Client: My target is a LysM domain-containing protein from Megasphaera, possibly just one domain of it: MKRERHIGRFLLALAVACSVGLYAGHSLGETVKAQEDAQVHIVDQGETLWEIARPIADERGMDIREVIYEISVNNDINSNDDIRPGQRLVINF

The starting binder is this nanobody: EVQLVESGGGLVQPGGSLTLSCAASGFTFSSYDMAWYRQAPGKKRELVAGIFSNGLAYYDDSVKGRFTISRDNAKNSVYLQMNSLRAEDTAVYYCARDRTIGGRIIDDVWGQGTLVTVSS

Predicted complex (target, then binder):
């Protein structure tokens, strides 16, 4: 009598399929959660957009005017240099 | 023809004041960002102050609290009020037209400059 090993192949294939499904589900969930960091700068008394932007420009190798532009767009600053102490500025670029 | 014409430069004592003007012509002034640059002899041209088309102003640290940039869209003009002048402010001052395209700043038109001399 010959022994058949089809049950072993079936169980192996089932275990592989379950592992792939569990891995993919967990990886997607964690990736989405981990990408929600935003840097916030709280405007100090007497601080200007130039002073906020200069260290960012130096760190990132950007023209300081490009940094000021990005901050203004991302924070809806569109009037004559009106930032106020305690204002929250999102630095996400 | 696009033109920027600076005026108001001159000789002034330390601690004195000057107002520079830049008259623009040949383009829709209200749609463009504007800036002042300066160049001292033997030095690189440096940004002094700028003003976006929406009126948002910014200043180099060396002039903060002493210089004020402004614009008058009805007169197609940009101004630089310079107070508490120092010898190191001696330079040729240039008005420039800037464009912001996708976050990039491009300085595409320059005036001929106006000389400011601060001397005791």
């Amino acid at each position: 009598m010959k022994r058949e090993r089809h049950i072993g192949r079936f169980l192996l294939a089932l275990a592989v399929a379950c592992s792939v499904g569990l891995y993919a589900g967990h990886s997607l969930g964690e990736t989405v959660k981990a990408q929600e960091d935003a840097q916030v700068h709280i405007v100090d008394q007497g601080e200007t957009l130039w002073e906020i932007a200069r260290p960012i420009a130096d760190e990132r190798g950007m023209d300081i005017r490009e940094v000021i532009y990005e901050i203004s767009v991302n924070n809806d600053i569109n009037s004559n240099d009106d930032i106020r102490p305690g204002q929250r500025l999102v630095i996400n670029f | 023809e696009v033109q920027l014409v600076e005026s108001g430069g001159g000789l002034v004592q330390p601690g004195g004041s000057l107002t520079l003007s830049c008259a623009a012509s040949g383009f829709t002034f209200s749609s463009y960002d504007m800036a002042w640059y300066r160049q001292a002899p033997g030095k690189k041209r440096e940004l002094v102050a700028g003003i976006f088309s929406n009126g948002l102003a910014y200043y180099d640290d060396s002039v903060k609290g002493r210089f004020t940039i402004s614009r008058d869209n009805a007169k197609n003009s940009v101004y630089l009020q310079m107070n508490s002048l120092r010898a190191e402010d001696t330079a040729v001052y240039y008005c420039a037209r800037d464009r912001t395209i996708g976050g990039r700043i491009i300085d595409d038109v320059w005036g001929q400059g106006t000389l400011v001399t601060v001397s005791s």

What does the site look like?

Consultant: It is largely helical. Target R65 forms salt bridges with binder D98 and D107 in CDR3 and a hydrogen bond with framework Y37. Binder F52, L56 and Y58 in CDR2 cover a mostly hydrophobic surface that includes target L49, W50, I68, Y69 and I77. Numbering is sequential along each chain and follows no antibody scheme. The structures and binding outcomes are all computed predictions, not measurements.

Client: The first design is L56→A/Y58→F. Binder L56 rests against target L49, I77, N80 and D81, and binder Y58 against target W50, R65 and I68. What happens?

Consultant: Predicted affinity is lower, and the binder has no reliable placement. Alanine may leave the hydrophobic patch underfilled, but the pair does not separate the two effects.

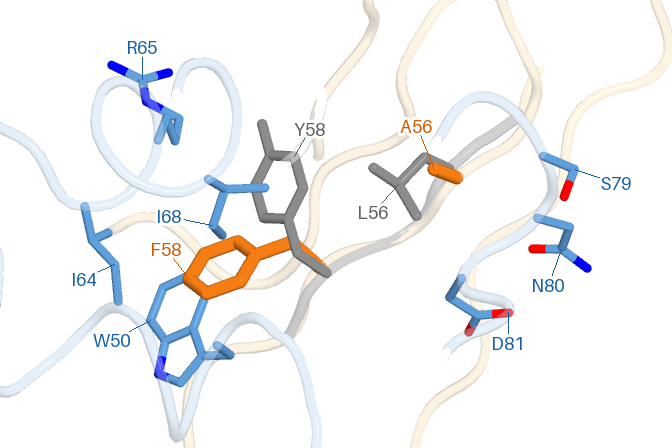
L56→A/Y58→F is overlaid on the parent pose, with old side chains gray, new ones orange and target residues, including W50, R65, I68 and N80, blue. Only one of the repeated predictions is pictured each time, with dashes for its possible hydrogen bonds; only those that persist from model to model count as bonds in the text.

Client: What about D107→G, at an aspartate that forms a salt bridge with target R65?

Consultant: The predicted effect is negative, with no dependable pose. Glycine removes the charge pair and may also loosen CDR3.

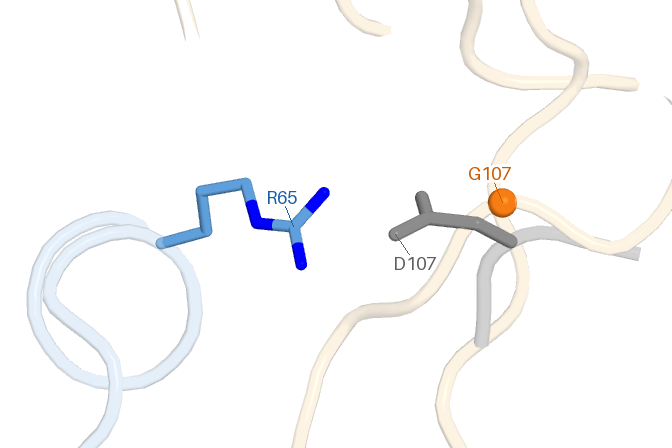
D107→G is laid onto the parent pose beside target R65.

Client: Binder D98 pairs with the same arginine. How does D98→K fare?

Consultant: Predicted binding is reduced. The new contacts are uncertain, but a positive lysine probably repels target R65.

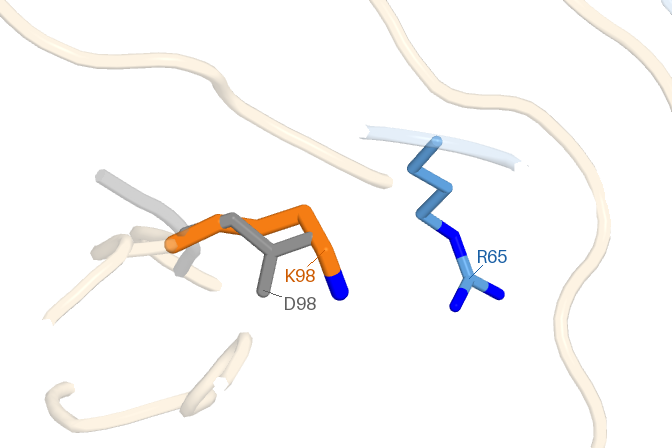
D98→K is shown with target R65.

Client: And D98→E, which lengthens that acidic partner of target R65?

Consultant: Predicted binding is about the same. Glutamate keeps the salt bridge, so there seems to be room for its extra carbon. The starting design remains the parent sequence.

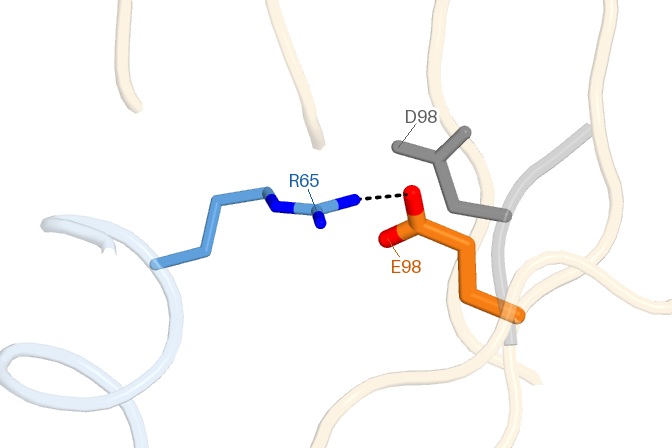
D98→E is shown with target R65.

Client: Next is G55→H/I105→L. Binder G55 in CDR2 grazes target N80, while I105 in CDR3 lies against target R65 and E66.

Consultant: This pair lowers predicted affinity and leaves the pose unresolved. Histidine may strain a turn suited to glycine, or leucine's different branching may fit poorly.

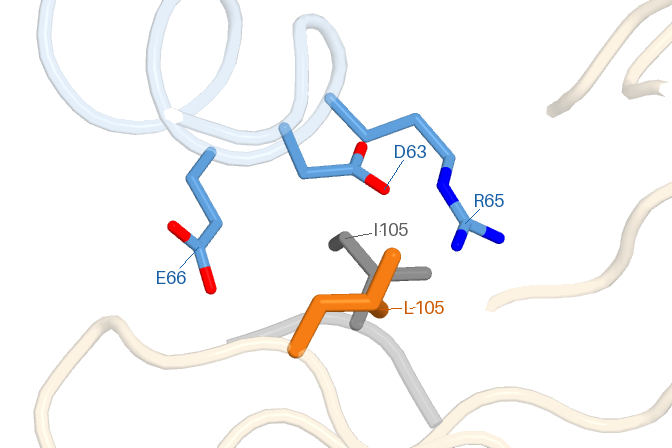
I105→L appears with target D63, R65 and E66.

Client: What does L56→M/Y58→F do? The leucine sits on the patch around target L49 and I77, and the tyrosine on target W50, R65 and I68.

Consultant: It reduces predicted binding, and no clear arrangement emerges. Flexible methionine might fill the patch less snugly than leucine, though neither substitution is isolated.

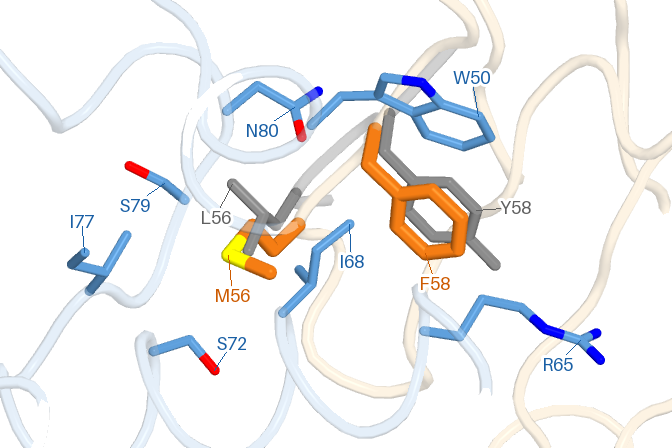
L56→M/Y58→F is shown with target residues including W50, R65, I68 and I77.

Client: Consider N54→Q/Y58→I. Binder N54 in CDR2 brushes target I77, N78 and S79, and the ring of Y58 meets target W50, R65 and I68.

Consultant: Predicted affinity is lower, without a trustworthy pose. Isoleucine may be a poor replacement for a flat ring, and the longer glutamine could also contribute.

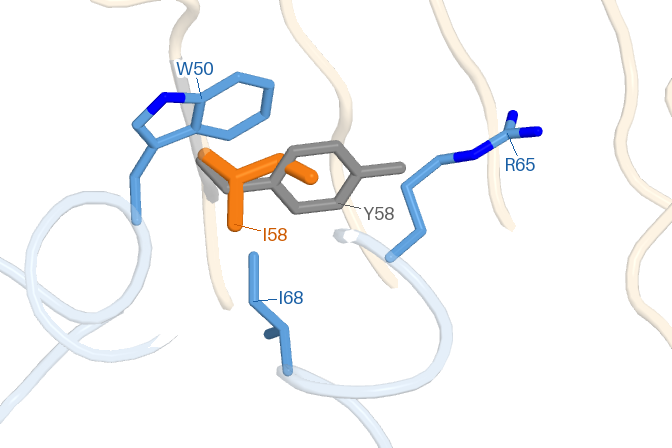
Y58→I is overlaid on the parent pose near target W50, R65 and I68.

Client: Y58→M/G103→D replaces that same ring, along with a CDR3 glycine in light contact with target E66. What is the result?

Consultant: The predicted effect is negative, and the binder's position is uncertain. Lost aromatic packing and an added acid near target E66 are both plausible causes.

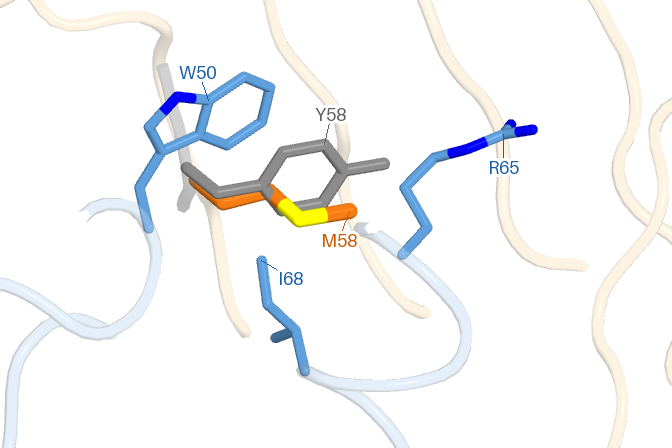
Y58→M appears with target W50, R65 and I68.

Client: How about L56→F/A57→P in CDR2? The leucine contacts target L49, I77, N80 and D81, while the alanine only skims the last two.

Consultant: Predicted binding is reduced, with no settled pose. The bulkier ring, proline's constrained backbone or both could be responsible.

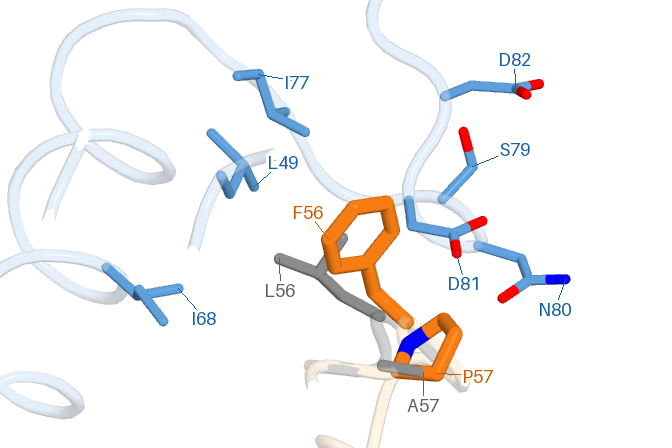
L56→F/A57→P is laid onto the parent pose near target L49, I77, N80 and D81.

Client: What about L56→F alone, on that patch around target L49 and I77?

Consultant: Predicted affinity is again lower. The contacts cannot be assigned, but a rigid ring may be too large for the space leucine occupies.

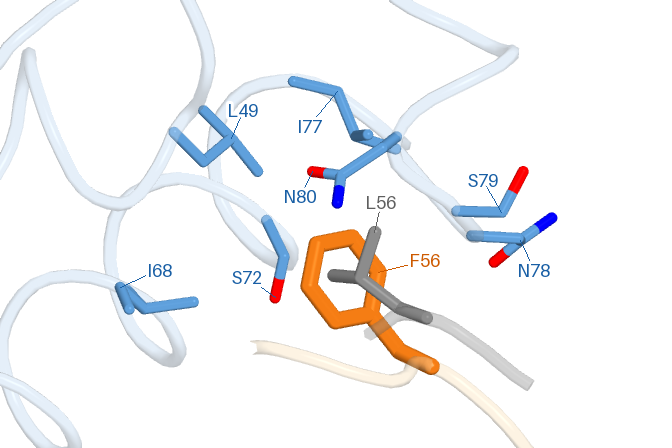
L56→F is shown with target residues including L49, I68, I77 and N80.

Client: And A57→P alone, at the edge of target N80 and D81?

Consultant: Its predicted effect is also negative, with no reliable placement. Proline lacks a backbone NH and restricts the chain, either of which could disturb the fit against this target loop.

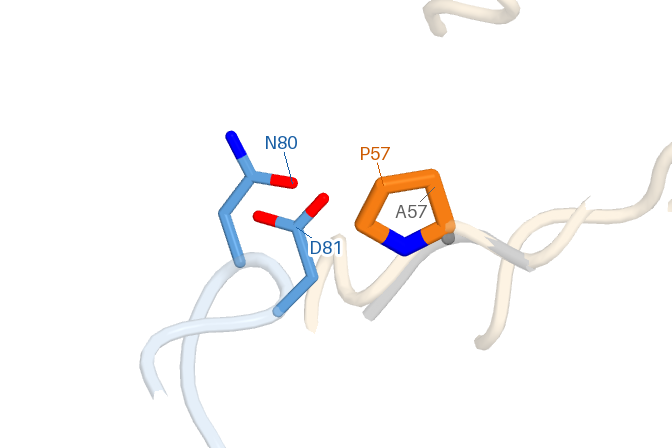
A57→P is overlaid on the parent pose beside target N80 and D81.

Client: Next is Y58→F/I101→V. Binder Y58 lies against target W50, R65 and I68, whereas I101 in CDR3 has no consistent target contact.

Consultant: Predicted affinity is higher, and this becomes the parent sequence. Binder F58 keeps the same partners, and V101 still makes no lasting contact. The tyrosine hydroxyl appears dispensable, although neither substitution can take sole credit. This also hints that position 56 was the problem in the earlier pairs containing Y58→F.

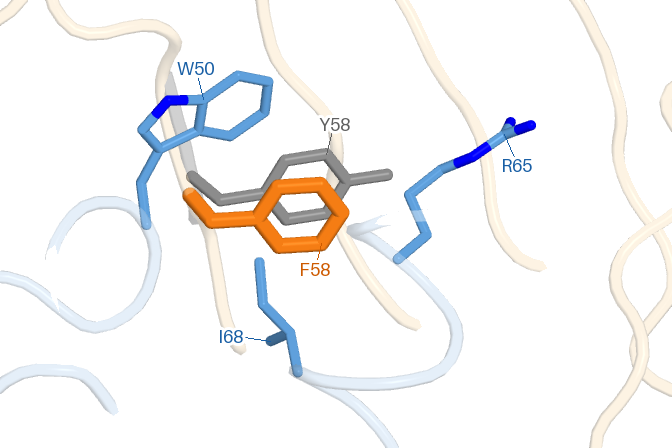
Y58→F is shown with target W50, R65 and I68.

Client: In this parent sequence, binder I105 presses against target R65 and E66 and has a backbone hydrogen bond to E66. What does I105→T do?

Consultant: Predicted binding is sharply reduced, and the pose becomes unclear. Threonine branches like isoleucine but is smaller and polar, suggesting that nonpolar contact with the carbon stems of those target side chains matters.

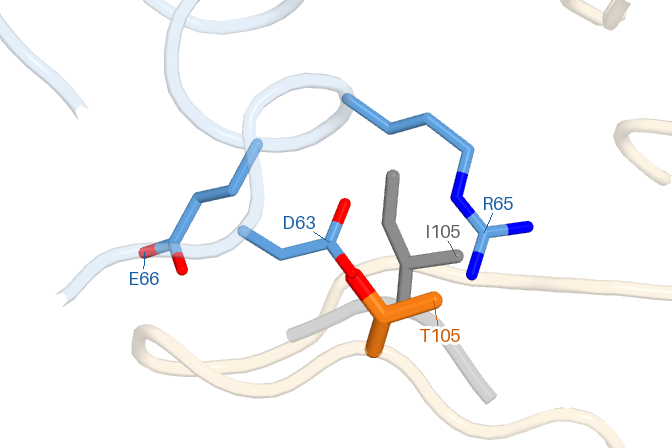
I105→T appears with target D63, R65 and E66.

Client: And Y59→V, at a CDR2 tyrosine that only just reaches target W50?

Consultant: Predicted affinity is much higher, so the substitution joins the parent sequence. Binder V59 also makes only marginal contact with target W50, so the contacts do not explain the gain.

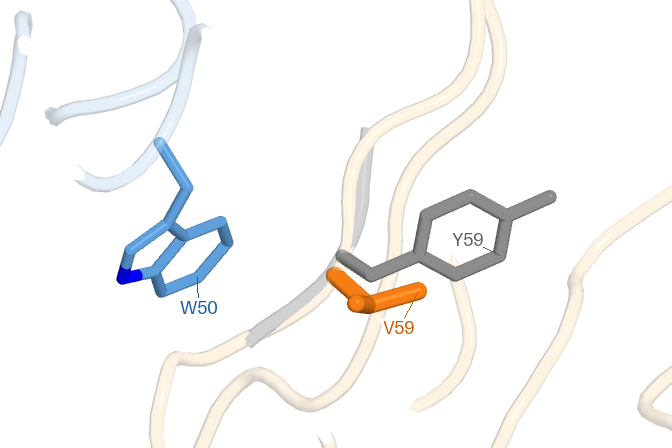
Y59→V is shown with target W50.

Client: D98→I/I105→R changes a salt-bridge partner of target R65 and the isoleucine lying on target R65 and E66. How does it fare?

Consultant: The predicted effect is strongly negative, with no credible pose. The new arginine could crowd or repel target R65. The salt bridge at binder position 98 goes too, but its share is unknown.

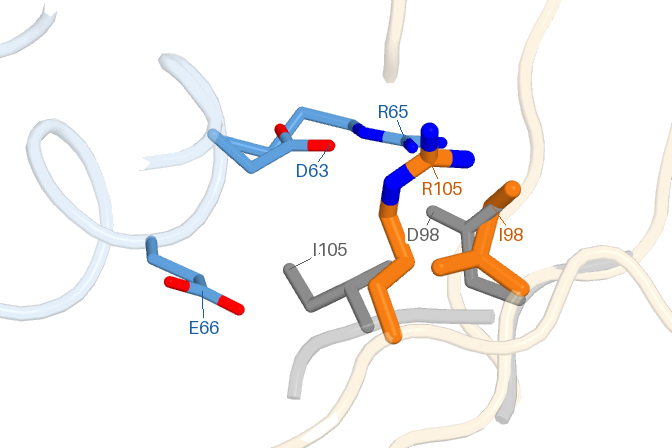
D98→I/I105→R is laid onto the parent pose near target D63, R65 and E66.

Client: What about I105→V, at that same contact with target R65 and E66?

Consultant: Predicted binding is essentially unchanged. Valine preserves the packing and the backbone hydrogen bond, probably because it is nonpolar and branches like isoleucine. The parent sequence keeps I105.

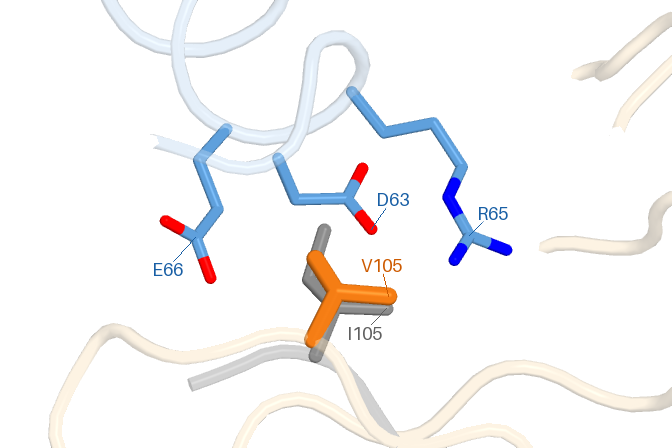
I105→V appears with target D63, R65 and E66.

Client: D98→Y puts a ring in place of the acid paired with target R65. What follows?

Consultant: Predicted affinity stays about level, and the parent sequence keeps D98. The tyrosine packs against target R65, while binder I105 gains contact with target D63 and loses its backbone hydrogen bond to E66. The new packing may compensate, so this salt bridge appears replaceable.

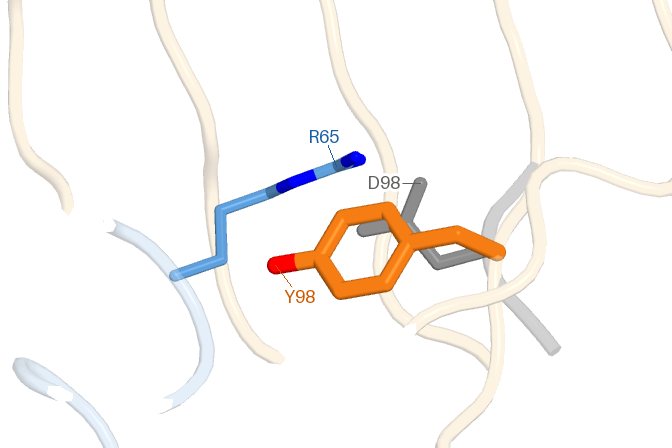
D98→Y is shown with target R65.

Client: How does F52→E do? That CDR2 ring rests on target I68 and Y69.

Consultant: Predicted affinity is far lower. The binder adopts a different pose, with its E52 against target T48 and W50. A charged side chain probably cannot replace the ring on that hydrophobic surface.

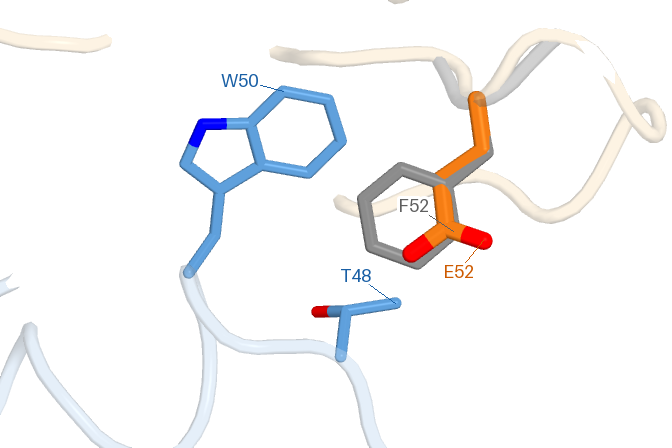
F52→E is shown near target T48 and W50, with the parent binder laid onto the new pose.

Client: And V59→M/R104→D? Binder V59 lightly touches target W50, as R104 in CDR3 does target E66.

Consultant: Predicted binding is greatly reduced. Binder M59 still only grazes target W50, but D104 puts a negative charge close to target E66, and binder I105 loses its backbone hydrogen bond to that residue. Repulsion is a likely cause, though methionine may contribute, since position 59 can matter with little contact.

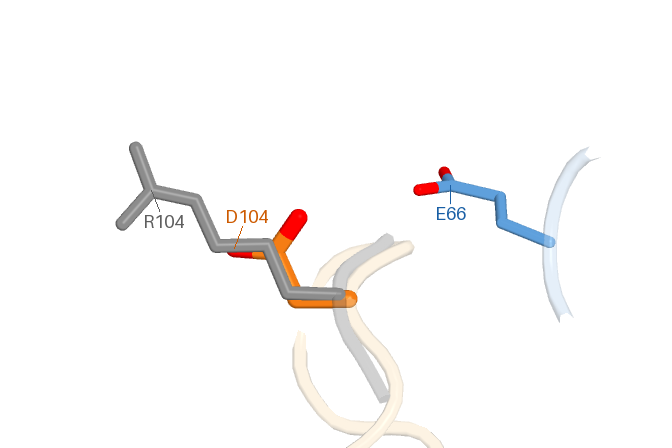
R104→D is shown with target E66.

Client: Which design is best overall?

Consultant: The one carrying Y58→F/Y59→V/I101→V: EVQLVESGGGLVQPGGSLTLSCAASGFTFSSYDMAWYRQAPGKKRELVAGIFSNGLAFVDDSVKGRFTISRDNAKNSVYLQMNSLRAEDTAVYYCARDRTVGGRIIDDVWGQGTLVTVSS

Its predicted affinity is much higher than the starting design's, and its modelled interface is moderately confident.

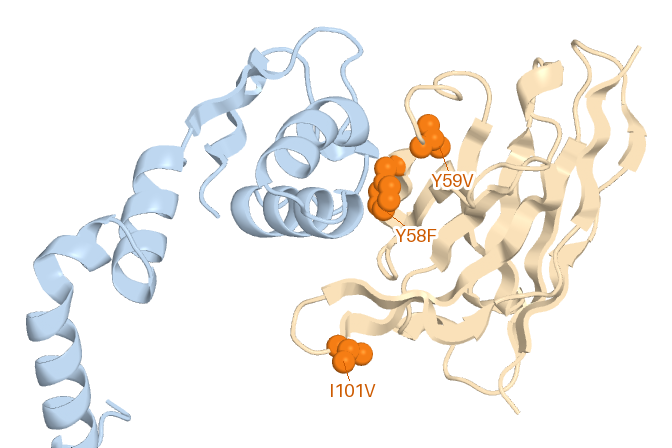
The final complex shows the target in pale blue and the binder in pale orange, with the side chains of Y58→F/Y59→V/I101→V as orange spheres.

Client: So what does this target want from a binder?

Consultant: The predictions favor surrounding target R65 with a hydrogen bond from binder Y37, an acid at 107, and an acid or tyrosine at 98. Binder position 105 suits isoleucine or valine against target R65 and E66.

In CDR2 they favor phenylalanine at 52 on target I68 and Y69, leucine at 56 on target L49 and I77, and an aromatic ring at 58 on target W50, R65 and I68. Valine is favored at 59 for reasons the contacts leave open, and binder A57 has a backbone hydrogen bond to target N80 in the final model. From the framework, L47 and D60 lie against target W50 and K64 pairs with target E51, though no design varies them.

The predictions argue against lysine at binder position 98, glycine at 107, threonine at 105, glutamate at 52, phenylalanine at 56 and proline at 57. On the weaker evidence of paired substitutions, they also discourage nonaromatic residues at 58, arginine at 105 and acids near target E66.